Q: A tyrosine on one of the target's helices, flanked in sequence by a lysine and an alanine, marks this site on an IS66 family transposase from Enterobacteriaceae.

The target is: MAETLGEQYDPVLPSALRQSSARKPLPASLPRETRVIRPEEECCPACGGELSSLGCDVSEQLELISSAFKVIETQRPKLACCRCDHIVQAPVPSKPIARSYAGAGLLAHVVTGKYADHLPLYRQSEIYRRQGVELSRATLGRWTGAVAELLEPLYDVLRQYVLMPGKVHADDIPVPVQEPGSGKTRTARLWVYVRDDRNAGSQMPPAVWFAYSPDRKGIHPQNHLAGYSGVLQADAYGGYRALYESGRITEAACMAHARRKNPRCACKSAHRHHHGSPAAYR

The starting minibinder is: MSEEEEEEEMERLENERELLAFLLKLLLERYDSNRSIDLKKIEENLRSPENQPFISKFFRFVNFFIIMIFSDDDDEELSDEIDDYDDYLRR

How are its mutants judged?

A: Each is compared with the best design so far. Structures and outcomes alike come from computation, not experiment.

Q: Binder P49 grazes target P205, N63 hydrogen-bonds to the backbone of target V208 and F210, and S71 rests on target Y212. Do P49A, N63D and S71H make association less stable?

A: Yes, far less stable in the prediction, with no reliable pose. Aspartate cannot donate hydrogen bonds as asparagine does, which may matter, though any of the three could be responsible.

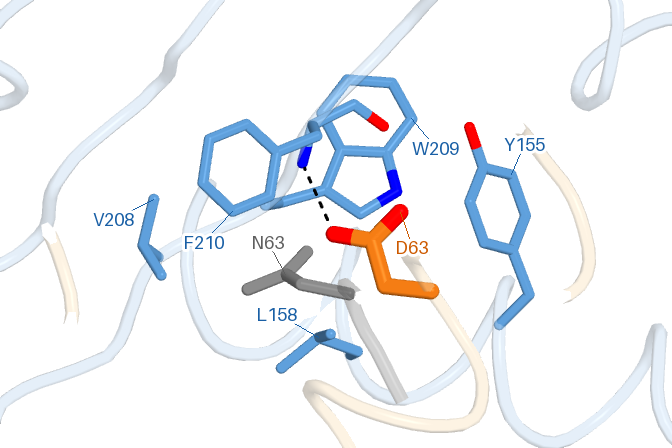
N63D near target V208, W209 and F210, with the old side chain gray, the new one orange and target residues blue. In every panel, a dashed line is a polar contact in that particular model; the description keeps to bonds found in a majority of the models.

Q: Binder Y85 lies against target V192, V194, F210 and P278. Is Y85E a gain or a loss for binding?

A: Seemingly a large loss, and no convincing complex is predicted. This nonpolar surface probably suits a ring much better than a charge.

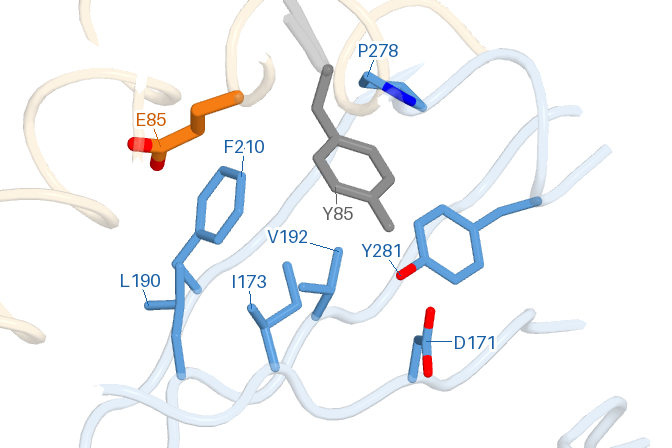
Y85E laid onto the earlier pose, near target V192, F210 and P278.

Q: Binder L24 touches target A108, V111 and V147, while L28 touches target A104, L107 and L150. Is the L24A, L28E mutant a better binder?

A: No, it is predicted to be poorer. The pose moves, A24 hardly reaches the target, and E28 keeps only target A104. Lost hydrophobic packing is a plausible cause.

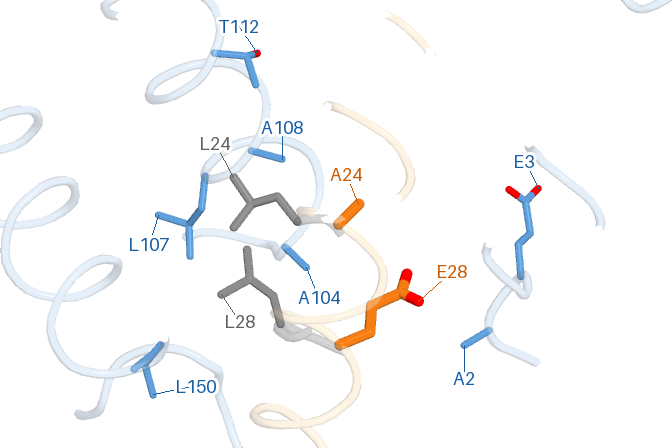
L24A and L28E near target A104, L107, A108 and L150.

Q: Binder Q52 contacts target P205, and F61 contacts target L151. What affinity change is expected from Q52M with F61Y?

A: None to speak of in the prediction, so neither is kept. M52 still meets target P205, while Y61 has no lasting contact. A new salt bridge from binder D72 to target K114 may compensate.

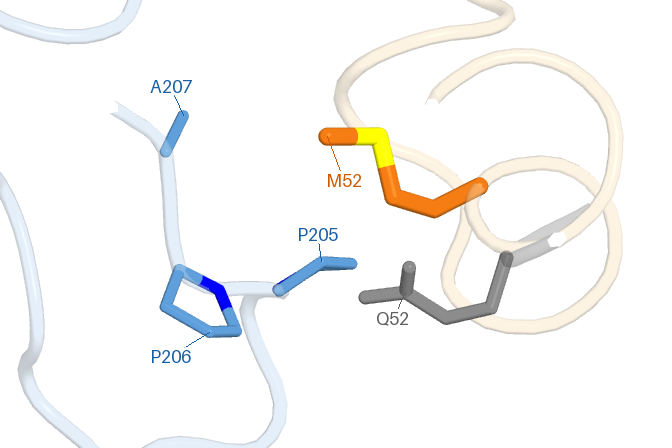
Q52M near target P205, P206 and A207.

Q: Binder L46 and R47 both lean on target Y161, and Y85 covers the patch around target V192. Does binding get worse or better with L46M, R47F and Y85I?

A: Worse, the model suggests. F47 holds target Y161, but M46 lets go. I85 touches target V192, V208 and F210 but misses V194 and P278, so reduced coverage may contribute.

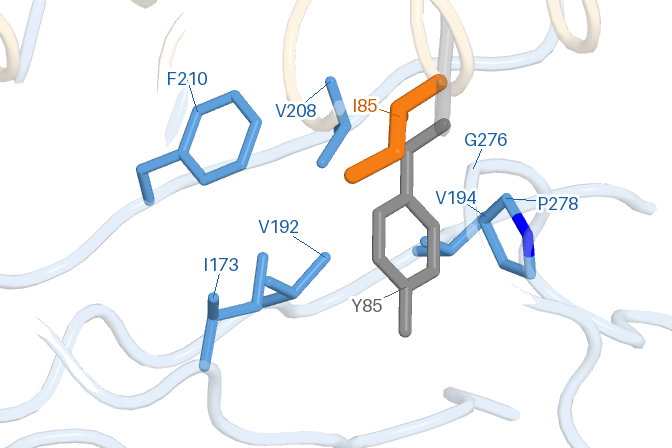
Y85I near target V192, V194, V208 and F210.

Q: Binder A21 skims target A108 and T112, D32 skims target K95, and L46 meets target Y161. Do A21N, D32W and L46V destabilize association?

A: Yes, predicted stability falls. N21 remains marginal, V46 keeps target Y161, and W32 gains target P96 and a backbone hydrogen bond to S94. These contacts do not explain the decline.

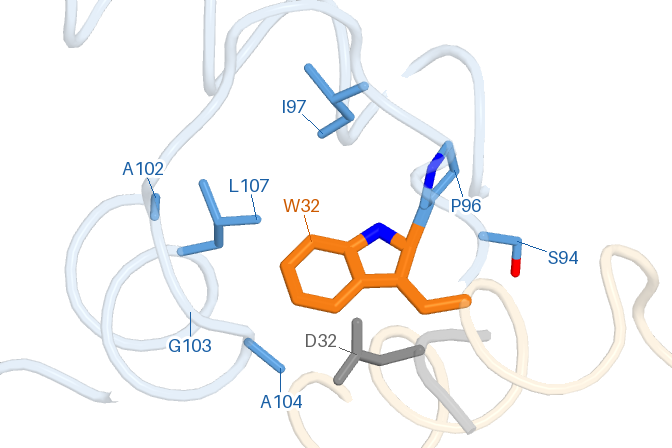
D32W near target S94 and P96.

Q: Binder L24, K25 and L28 line the target helix spanning A104 to V111. Are L24F, K25F and L28I together a gain or a loss?

A: Seemingly a heavy loss, with no dependable pose predicted. The rings may crowd the helices where they meet, although no mutation is isolated.

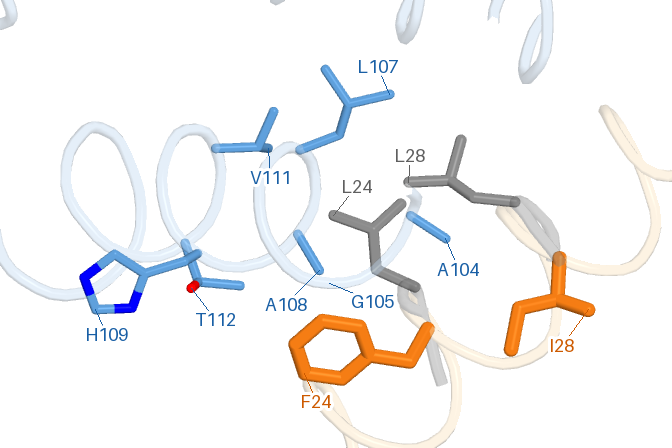
L24F and L28I laid onto the earlier pose, near target A104, A108 and V111.

Q: Binder D32 and E76 only brush target K95 and H118 respectively, and N63 bonds to the target strand's backbone. Does combining D32E, N63E and E76L give a better binder?

A: No, a poorer one by prediction. In a shifted pose, E32 reaches target S94 and P96, and L76 reaches target V175 and Y212. E63 keeps the hydrogen bond to target F210 but loses that to V208. As with aspartate, an acid may fit here less well than the amide.

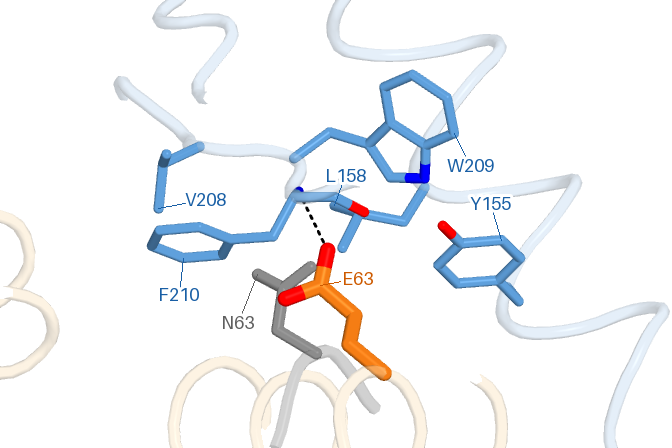
N63E near target Y155, V208, W209 and F210.

Q: Binder L39 sits on target P153 and V157, and F59 on target L158. What affinity change is expected from L39F with F59Y?

A: A large predicted decrease, without a trustworthy pose. Extra bulk at 39 or a buried hydroxyl at 59 could be the cause.

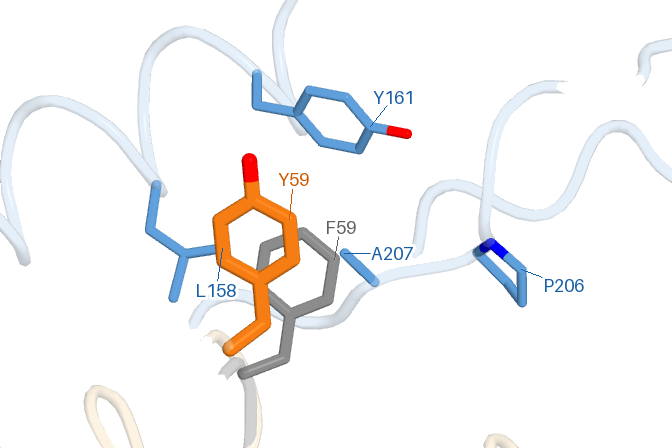
F59Y near target L158, Y161 and P206.

Q: Binder L28 touches target A104, L107 and L150, L39 touches target P153 and V157, and R60 has no persistent partner. Does binding get worse or better with L28E, L39K and R60H?

A: Better, according to the prediction, and this becomes the best design so far. E28 moves to target P96, and H60 stays free. K39 keeps the old packing and adds a salt bridge to target D156, perhaps because lysine offers both a greasy stem and a charged tip. Credit cannot be divided, but L28E evidently can be tolerated, casting suspicion on L24A in the earlier pair.

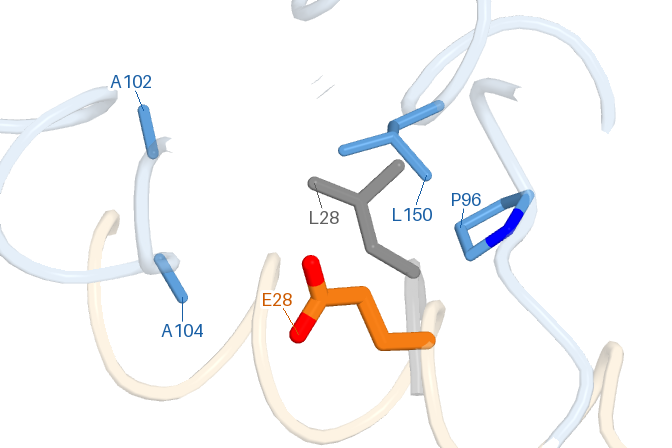
L28E near target P96, A104 and L150, with the old binder laid onto the new pose.

Q: In that design, binder L89 nestles against target P206, A207 and V208. Does L89V make association less stable?

A: Yes, much less stable as modelled. V89 makes no sustained contact, and the binder shifts. Valine is probably too short to secure this end.

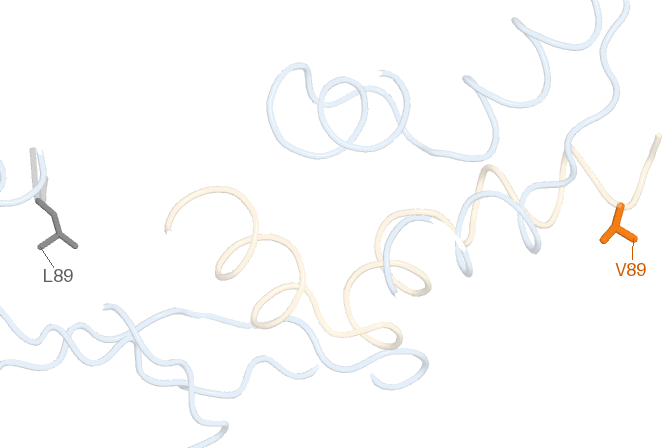
L89V with the old binder laid onto the new pose and no target residue near enough to draw.

Q: Binder L13 grazes target D117, and L24 now sits among target L107, A108, V147, L150 and L151. Is L13V with L24N a gain or a loss?

A: Seemingly a severe loss, as no credible pose is predicted. A polar amide in that hydrophobic pocket is the likelier cause, though L13V may contribute.

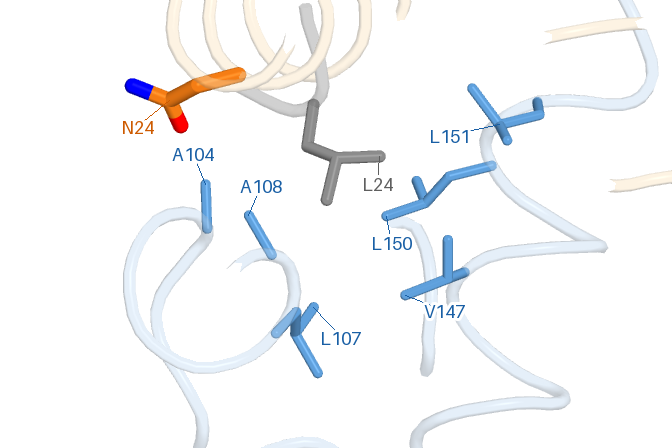
L24N laid onto the earlier pose, near target L107, V147, L150 and L151.

Q: Binder R17 touches target T112 and forms a salt bridge with D117, while F70 skims target A148 and Y212. Is the R17Q, F70L mutant a better binder?

A: No, it is computed to be poorer. Neither new residue holds a contact, and the pose changes. Neutral glutamine cannot form the salt bridge, which may explain part of this.

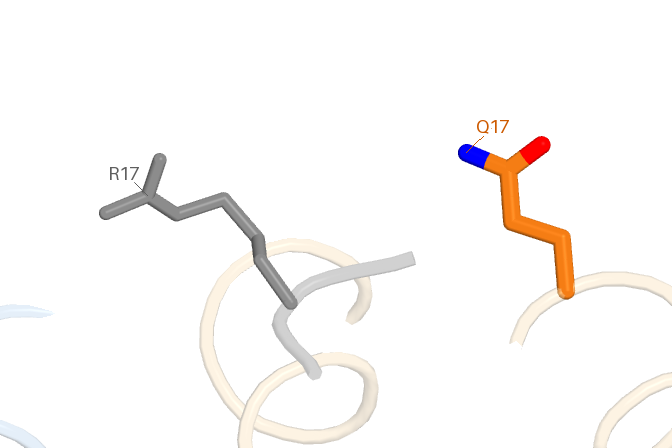
R17Q with the old binder laid onto the new pose and no target residue near enough to draw.

Q: Binder Y31 now rests on target P96, and E81 on target I173. What affinity change is expected from Y31W with E81I?

A: A predicted increase, so both are carried forward. W31 spans target P96 and P153, while I81 stays on target I173. A broader ring and a nonpolar partner for isoleucine could each help.

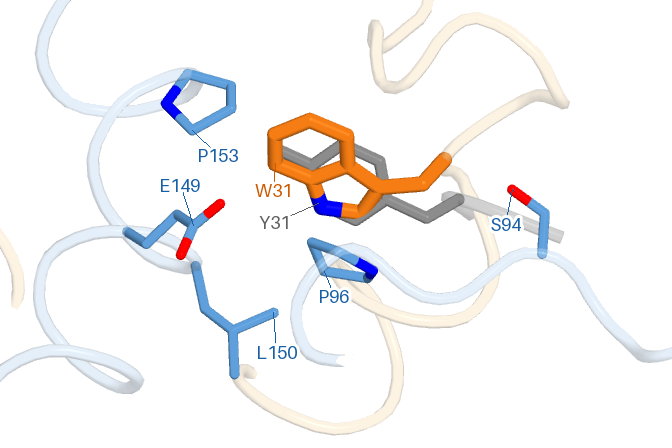
Y31W near target P96, L150 and P153.

Q: Binder I42 contacts target V157. Does binding get worse or better with I42V?

A: Better, the model indicates, and the mutation is kept. V42 still touches target V157, while binder W31 loses target P153. The contacts offer no clear reason for the gain.

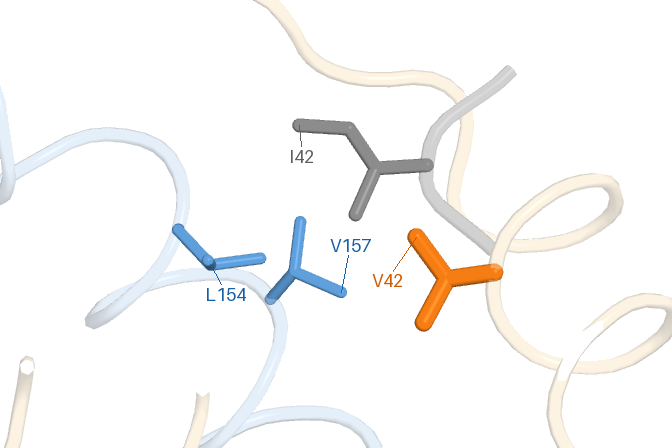
I42V near target L154 and V157.

Q: Binder L27 touches target L151, V62 touches target L151, L154 and Y155, and I67 touches target L190, F210 and A211. Do L27W, V62I and I67W destabilize association?

A: Yes, greatly in the prediction. W27 moves to target L154, I62 trades target L151 for L158, and W67 leaves the strands for target Y115. Binder L24 loses target V147, L150 and L151, suggesting that added bulk disrupts the core.

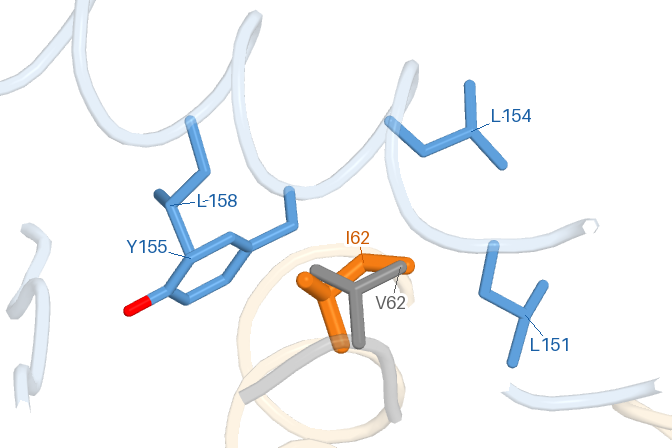
V62I near target L151, L154, Y155 and L158.

Q: Which design comes out best overall?

A: The one carrying L28E, Y31W, L39K, I42V, R60H and E81I. It is predicted to bind far better than the start, with a confidently modelled interface.

Its sequence is: MSEEEEEEEMERLENERELLAFLLKLLEERWDSNRSIDKKKVEENLRSPENQPFISKFFHFVNFFIIMIFSDDDDEELSDIIDDYDDYLRR

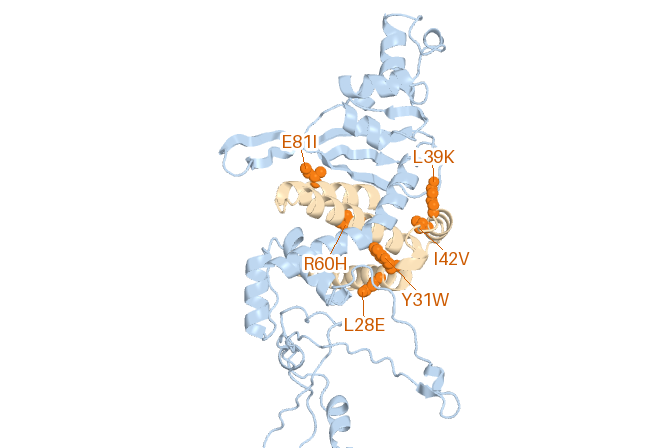
The final complex, with the target pale blue, the binder pale orange and side chains that differ from the start as orange spheres.

Q: What does this target want from a binder?

A: The predictions favor a closely fitted hydrophobic core. Binder L24, L27 and V62 gather around target L151, while binder F64, F65, M68 and I69 surround target Y115, the tyrosine marking the site. Along the target's strands, the single mutants argue for tyrosine at binder position 85 and leucine at 89.

Evidence from combined mutations is less certain. It favors asparagine at 63 for the target backbone, arginine at 17 for target D117, and isoleucine at 67 and 81. Toward the edge, the favored design has tryptophan at 31, lysine at 39 and valine at 42, although the final model shows W31 on target E149 and L150, and K39 without its salt bridge.

The predictions discourage acids at 63 or 85, a shorter side chain at 89, small or polar residues at 24, and larger rings crowded into the core.